Interviewer: The target is an invasion associated locus B family protein from Frigidibacter: MPVIPTTLRAAILILACSTAAPAQEAADPPQPQPPLWIIACSNETDPDELLCEVSQSIVMTAQNGQSQRVATLSFARAAGQADTQAFLALPLEVSLTEQAQIAVDGTERATFAWQSCDSSSCYATADVDEAWMAAMRAGTEMTAQFKARDQRDVSFAFQLRDFLRTEQMLP

The starting binder is a nanobody: QVQLAESGGGLVQPGGSLRLSCSASGGISNVLVEGWYRQAPGKQRELVASIWLLQSGGTNYADSVKGRFTISRDNVEKRVYLEMNNLKPEDTAVYYCNAETLSDSYWGQGTQVTVSS

In silico complex, binder last:
């Protein structure tokens, strides 16, 4: 139950203190869209180690007006560490017998391995390599494909606009 | 073109039971929510029950039907059901099946349920 689940998400969302990018200084359009990627940093777990995370969530609003966050993709790096850790939070009722497959613009790049589920989500991690990150920085769309418990194929698409800018803010 | 089809409507006496069924021709990829809505004459369409397919216990019911109606899904046959018990005259309406993806909503043509002596 490492860094991915509750503590990072809650702390990052609560501590998402700045949505103002440095480039926002100029006279921008009257109403900016919400950012696709949220960056948050915290040293609450270890005062001597700043951990930063960039994330994108997918929210579904049903016809009855109920909304639910159905997926979150995150990349985290601690200050002084070179390695980036990737995390994926997906809904419950997933098949744990098959890993989640990642493609960027249709090219397979990574596989997420399941770690655990709690009462809200199932969590998976992946090793990050440079080919995958280069594709993320230059690409348009990343898909995560997995199987539901009932064996349906499910695919969520994350939009890669501004990933490069936001990732560069990681330490 | 995807088309949802409802069945199981009809005329019943108060206190009776019906079971509605819904399926999709041609299949729908990435369905996340299924549900039943109803519309009585002169009223707006309202939620009856919904089920979030990727959540344990992801059912939701209108207050007026809690305890009397049950939504369920057969994942093998990919059919959604509405079991309606202890029917009352105010349950009289056209009942619509609904399936939703992140971007689209699909509806059936509706099936009439009439609760009358």
């Amino acid at each position: 139950m490492p860094v991915i689940p509750t503590t990072l998400r809650a702390a990052i969302l609560i501590l998402a203190c700045s949505t103002a990018a440095p480039a926002q200084e100029a006279a921008d359009p009257p109403q900016p869209q919400p950012p696709l990627w949220i960056i948050a940093c915290s040293n609450e777990t270890d005062p001597d180690e700043l951990l930063c995370e960039v994330s994108q969530s997918i929210v579904m609003t049903a016809q009855n007006g109920q909304s639910q966050r159905v997926a979150t993709l995150s990349f985290a790096r601690a200050a002084g560490q070179a390695d980036t850790q990737a995390f994926l939070a997906l809904p419950l009722e997933v098949s744990l017998t098959e890993q989640a497959q990642i493609a960027v613009d249709g090219t397979e790049r990574a596989t997420f391995a399941w770690q655990s589920c709690d009462s809200s989500s199932c969590y998976a991690t992946a090793d990050v390599d440079e080919a995958w990150m280069a594709a993320m920085r230059a690409g348009t769309e990343m898909t995560a494909q997995f199987k539901a418990r009932d064996q349906r194929d499910v695919s969520f698409a994350f939009q890669l606009r501004d990933f490069l800018r936001t990732e560069q803010m990681l330490p | 073109q995807v088309q949802l089809a409802e069945s199981g409507g009809g005329l019943v006496q108060p206190g009776g039971s019906l079971r509605l069924s819904c399926s999709a021709s041609g299949g729908i990829s990435n369905v996340l929510v299924e549900g039943w809505y109803r519309q009585a004459p002169g009223k707006q369409r309202e939620l009856v029950a919904s089920i979030w397919l990727l959540q344990s216990g992801g059912t939701n019911y209108a207050d007026s039907v809690k305890g009397r109606f049950t939504i369920s899904r057969d994942n093998v046959e990919k059919r959604v059901y509405l079991e309606m018990n202890n029917l009352k005259p105010e349950d009289t309406a056209v009942y619509y099946c609904n399936a939703e993806t992140l971007s689209d909503s699909y509806w059936g043509q509706g099936t009439q349920v009439t609760v009358s002596s």

Designer: All structures and binding effects here come from computation rather than measurement.

Interviewer: Numbering the nanobody sequentially, what do L32->I in CDR1 and S50->P in CDR2 do?

Designer: They are predicted to destabilize the complex severely, leaving no reliable pose. The binder's L32 rests against the target's M60 and F156, while S50 only grazes the target's N64 and Q66. Isoleucine branches closer to the backbone and proline restricts it, so either could be responsible.

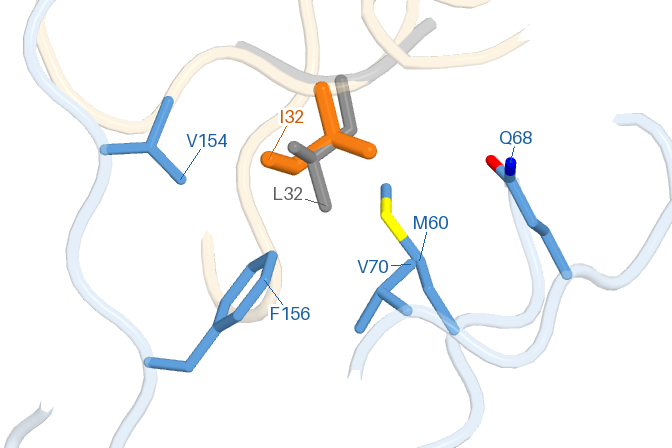
L32->I near target M60 and F156, with the old side chain gray, the new one orange and target residues blue. Throughout, dashed lines are the polar contacts of just the one model drawn; the text counts only contacts that most of the models share.

Interviewer: Back on the starting baseline, what about E100->K, T101->F and S105->N in CDR3?

Designer: That variant scores far below it and cannot be placed with confidence. E100 lies against the target's A62 and Q63 and hydrogen-bonds to the Q63 backbone; S105 also bonds to Q63, and T101 skims M60. Reversing the charge at 100 may spoil its bond, but this step cannot separate the replacements.

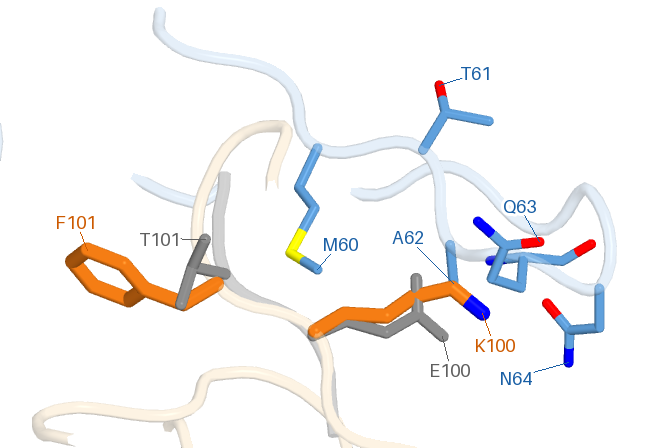
E100->K and T101->F near target M60, A62 and Q63, overlaid on the baseline pose.

Interviewer: And N30->I in CDR1 with L102->V in CDR3?

Designer: They come out far behind in the prediction, with the binding position uncertain. N30 hydrogen-bonds to the target's S155 backbone, which an isoleucine side chain cannot do. Valine may also be too short to reach the target's I58, M60 and F156 as L102 does.

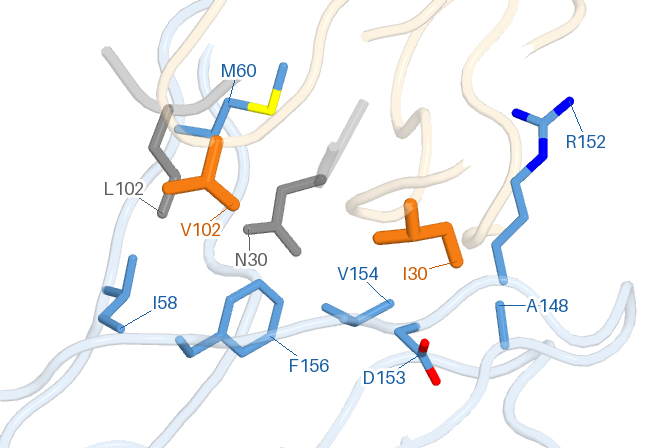
N30->I and L102->V near target I58, M60, V154 and F156.

Interviewer: How do S50->D, L53->V and E100->F fare?

Designer: The prediction puts them far behind, without a dependable pose. S50 and its CDR2 neighbor L53 make only glancing contact, the latter with target E93 and R152. Phenylalanine cannot make E100's side-chain hydrogen bond, which is one possible cause.

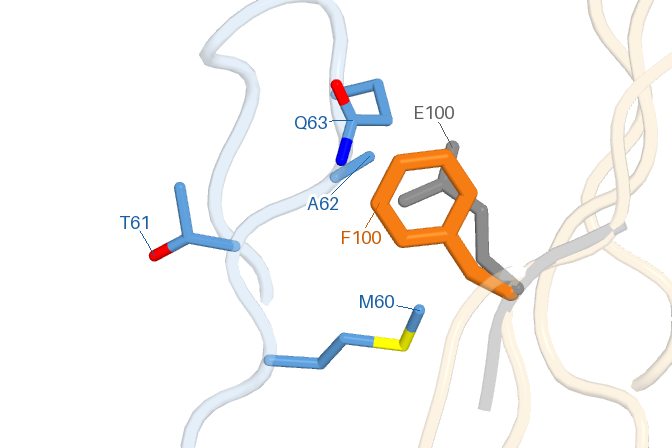
E100->F near target A62 and Q63, overlaid on the baseline pose.

Interviewer: Suppose L32->I comes with S56->K in CDR2 and N98->Y in CDR3?

Designer: The result scores far below the baseline and has no convincing placement. S56 just brushes target L92 and E93, and N98 brushes Q63. Larger residues might crowd those spots, or isoleucine might fit M60 and F156 poorly; L32->I recurs, but never alone.

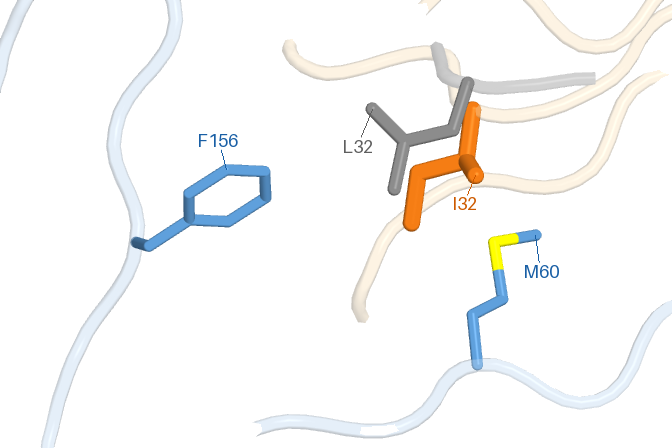
L32->I near target M60 and F156, overlaid on the baseline pose.

Interviewer: What does W52->I do by itself?

Designer: It is predicted to destabilize the complex so much that no trustworthy pose remains. In CDR2, W52 spreads across the target's M60, A62, Q66 and Q68. Isoleucine is hydrophobic too, so the broad indole ring is probably what matters.

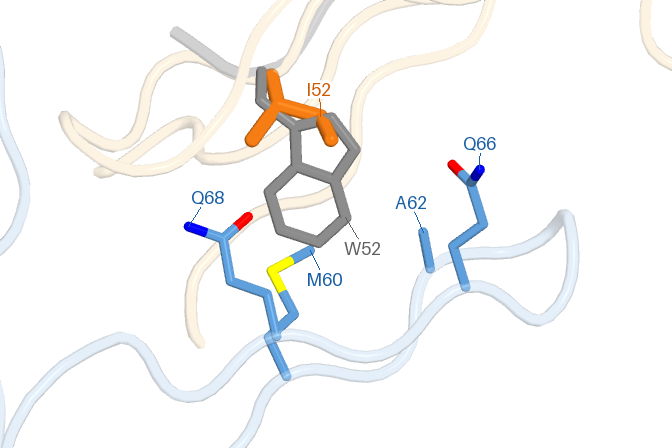
W52->I near target M60, A62, Q66 and Q68, overlaid on the baseline pose.

Interviewer: What about W52->Q, L53->E and E100->L?

Designer: They fall far behind in the prediction, with no clear pose. Glutamine lacks the ring, leucine lacks E100's hydrogen-bonding group, and a new negative charge sits where L53 grazed the target's E93 and R152. Losing tryptophan might suffice, judging by the previous step.

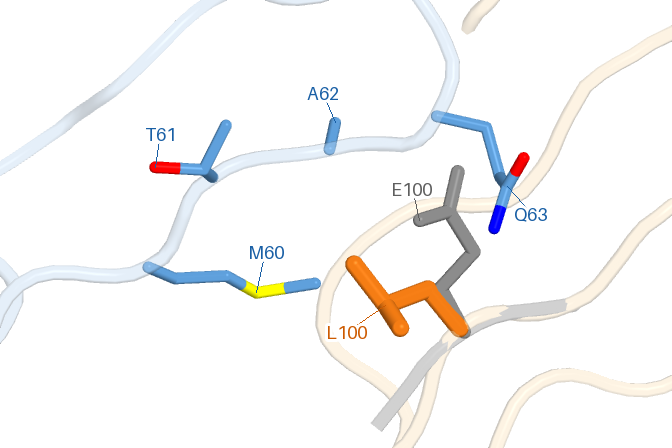
E100->L near target A62 and Q63, overlaid on the baseline pose.

Interviewer: And S105->A on its own?

Designer: It scores above the baseline and is carried forward. Alanine gives up serine's hydrogen bond to target Q63 but still sits against that residue. The bond seems dispensable, perhaps because it does not repay the cost of stripping water from the hydroxyl.

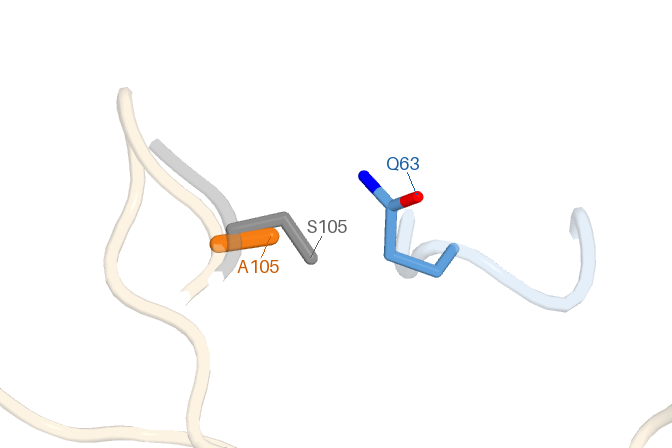
S105->A beside target Q63.

Interviewer: What happens with V31->I in CDR1, plus Q55->F and S56->G in CDR2?

Designer: These are predicted to stabilize the complex, and all join the baseline. Q55 hydrogen-bonded to target Q68; F55 instead lies over Q68, V70 and P91, a largely nonpolar surface suited to a ring, and bonds backbone to backbone with L92. I31 keeps the backbone bond to target R152, and G56 makes only light contact.

Elsewhere, the binder's S29, S50 and W52 gain hydrogen bonds to R152, N64 and Q66 respectively, while its N60 loses one to Q66. This step alone cannot divide the credit.

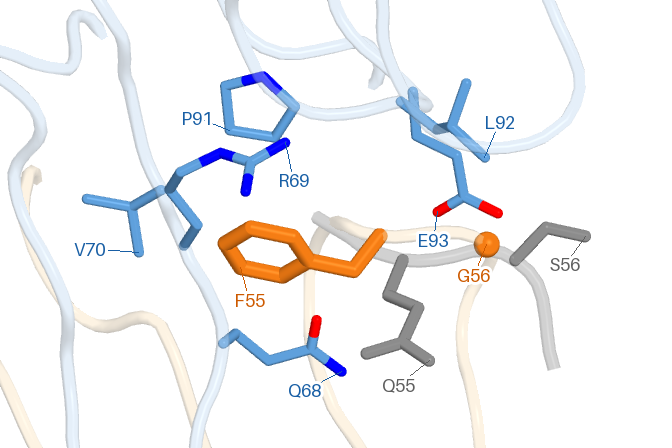
Q55->F and S56->G near target Q68, V70, P91, L92 and E93.

Interviewer: How does L54->I in CDR2 compare?

Designer: It comes out behind in the prediction. Leucine reaches the target's P91, E93 and F146, whereas isoleucine retains only P91. They are the same size, so the branching pattern appears to matter.

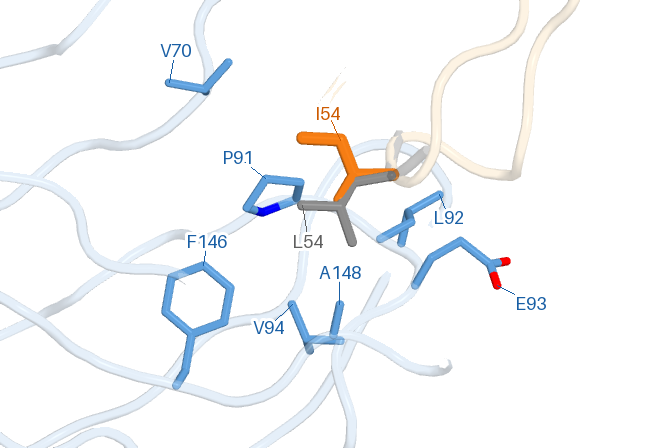
L54->I near target P91, E93 and F146.

Interviewer: What if I31->V restores the original residue?

Designer: That scores below the baseline, so I31 stays. Both residues bond to target R152 through the backbone, but with valine the binder's S29 loses its bond to R152, and framework K78 no longer leans on it. Isoleucine's extra carbon may help indirectly by positioning the loop.

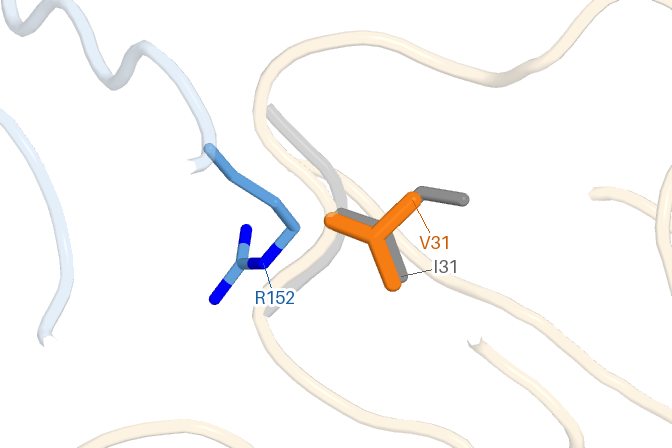
I31->V beside target R152.

Interviewer: What do N30->I and L53->D do together?

Designer: They are predicted to destabilize the complex heavily. I30 trades the hydrogen bond to the target's S155 backbone for contact with V154. D53 grazes only target E93, a like charge that may repel it. The binder's W52 also loses its bond to Q66, and K78 its hold on D150 and R152. Either replacement could be the cause.

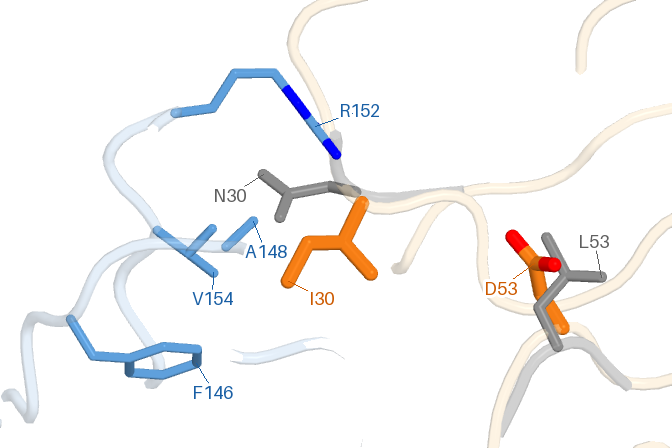
N30->I and L53->D near target R152 and V154, with the old binder overlaid on the new pose.

Interviewer: And I28->T in CDR1?

Designer: It comes out about level in the prediction, so the baseline keeps I28. Threonine preserves the backbone bond to target R152, although neither it nor the binder's K78 now presses against that arginine. That packing seems to count for little.

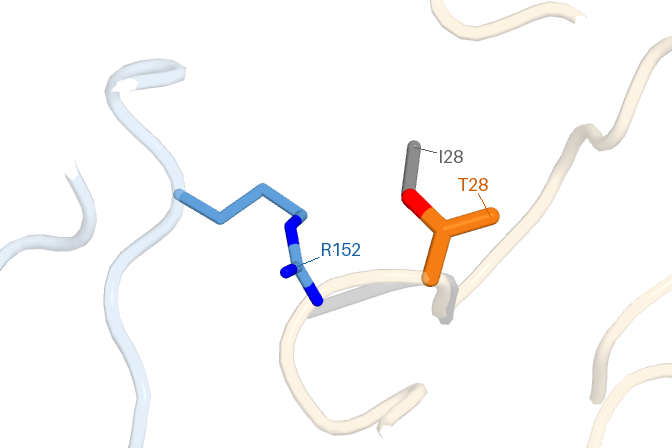
I28->T beside target R152.

Interviewer: What about T101->D and D104->N in CDR3?

Designer: The pair comes out ahead in the prediction and enters the baseline. Position 101 still only skims target M60, and 104 has no lasting contact before or after, so their own contacts do not explain the gain. Elsewhere, the binder's L32 reaches V70 and G56 gains a backbone bond to E93, suggesting a subtle reseating.

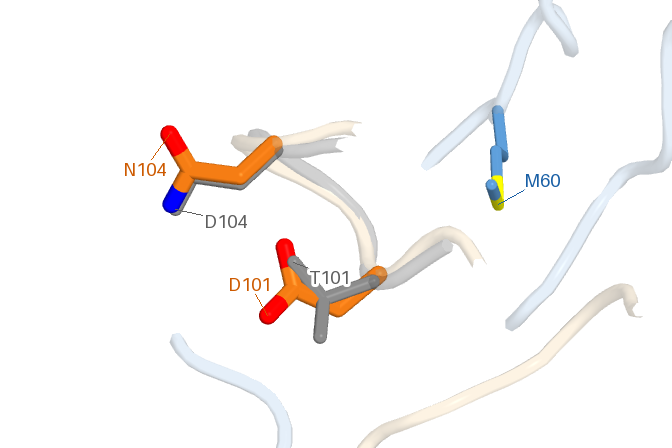
T101->D and D104->N, with target M60.

Interviewer: How does S29->F in CDR1 do?

Designer: It scores below the baseline. Phenylalanine keeps the backbone bond to target R152 but loses the one serine's hydroxyl makes to the D153 backbone. The binder's L54 also slips off F146. A small polar residue seems better suited to this strand.

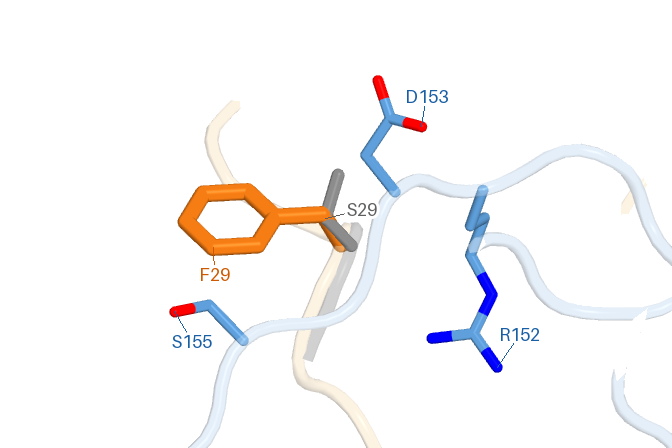
S29->F near target R152, D153 and S155.

Interviewer: And E100->S alone?

Designer: The prediction places it far behind. Serine only brushes target M60 and Q63, losing glutamate's packing on A62 and Q63 and its bond to the Q63 backbone. The binder's W52 also loses its Q66 bond, and L54 leaves F146 and V154. Together with the earlier variants, this suggests that position 100 needs both reach and a hydrogen-bond acceptor.

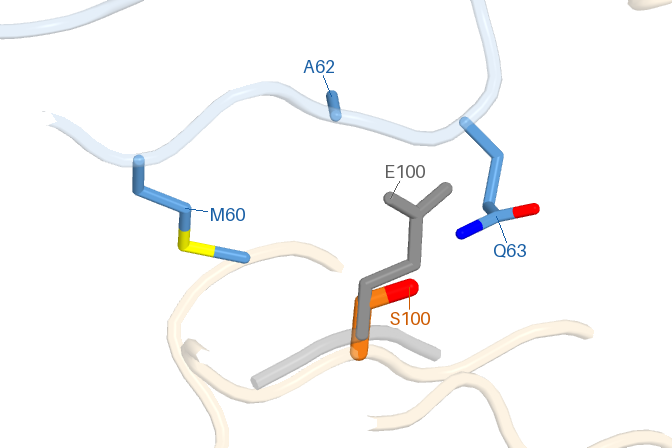
E100->S near target M60, A62 and Q63.

Interviewer: What about L32->H, D101->G and L102->I?

Designer: They are predicted to destabilize the complex badly, and no credible pose emerges. The leucines jointly cover the target's hydrophobic I58, M60, V70 and F156. Histidine brings polarity there, isoleucine changes the shape, and glycine may loosen CDR3, though their separate effects are unknown.

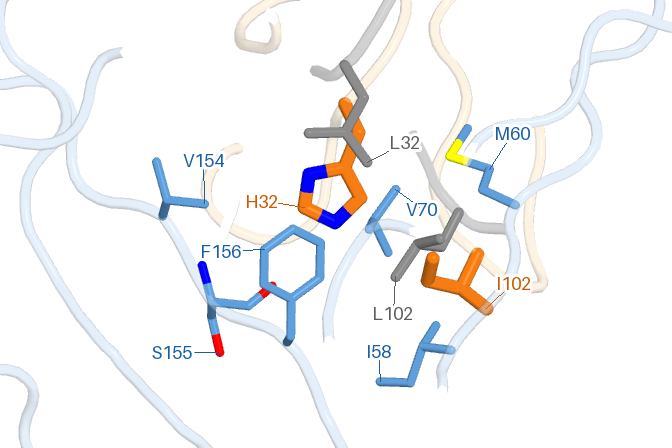
L32->H and L102->I near target I58, M60, V70 and F156.

Interviewer: And S50->K with W52->F?

Designer: That variant scores far below the baseline. K50 still hydrogen-bonds to target N64, but F52 keeps none of tryptophan's contacts with M60, A62, Q66 and Q68. Framework Y37 and L47 lose N64, and N60 loses Q66. The smaller ring may be inadequate, or the long lysine may push the surfaces apart.

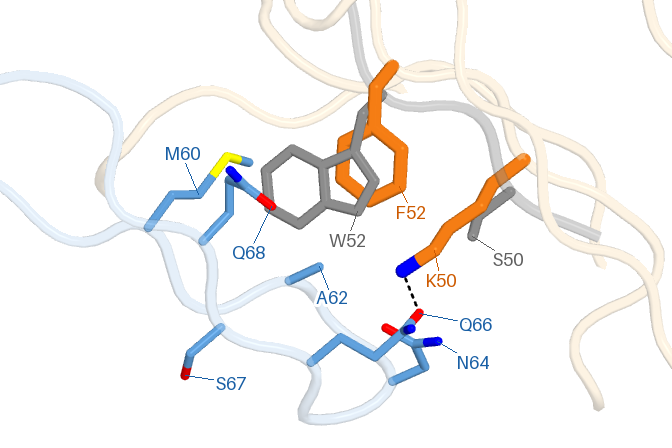
S50->K and W52->F near target M60, N64, Q66 and Q68.

Interviewer: Which design is best overall?

Designer: The one carrying V31->I, Q55->F, S56->G, T101->D, D104->N and S105->A. It scores far above the start, with a confidently predicted interface.

Its sequence is: QVQLAESGGGLVQPGGSLRLSCSASGGISNILVEGWYRQAPGKQRELVASIWLLFGGGTNYADSVKGRFTISRDNVEKRVYLEMNNLKPEDTAVYYCNAEDLSNAYWGQGTQVTVSS

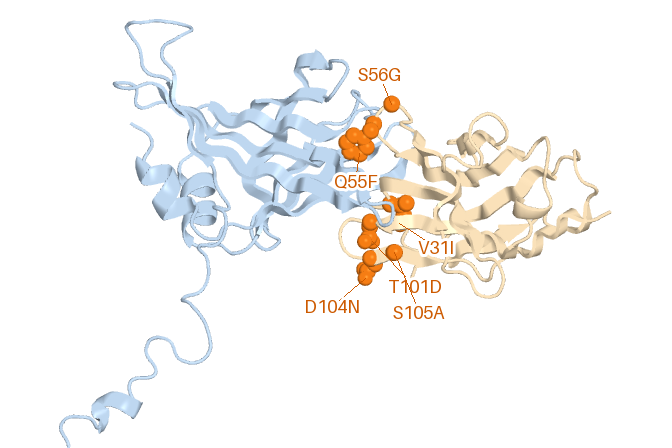
The final complex, with the target pale blue, the binder pale orange and side chains that differ from the start as orange spheres.

Interviewer: So what does this target want from a binder?

Designer: The predictions favor well-fitted hydrophobic side chains framed by hydrogen bonds to the target's backbone. The clearest preferences are for binder W52 across target M60 to Q68, L54 against P91 and F146, and E100 reaching Q63. They also favor small polar S29 and the bulkier I31 along the R152 strand, and alanine at 105.

With evidence only from combined replacements, they favor L32 and L102 on the patch around M60 and F156, N30 bonding to S155, and an aromatic ring at 55 over V70 and P91. Position 28 tolerates threonine. Avoid shrinking 52 or 100, giving up the side-chain hydrogen bonds at 29 and 30, or assuming isoleucine can stand in for leucine.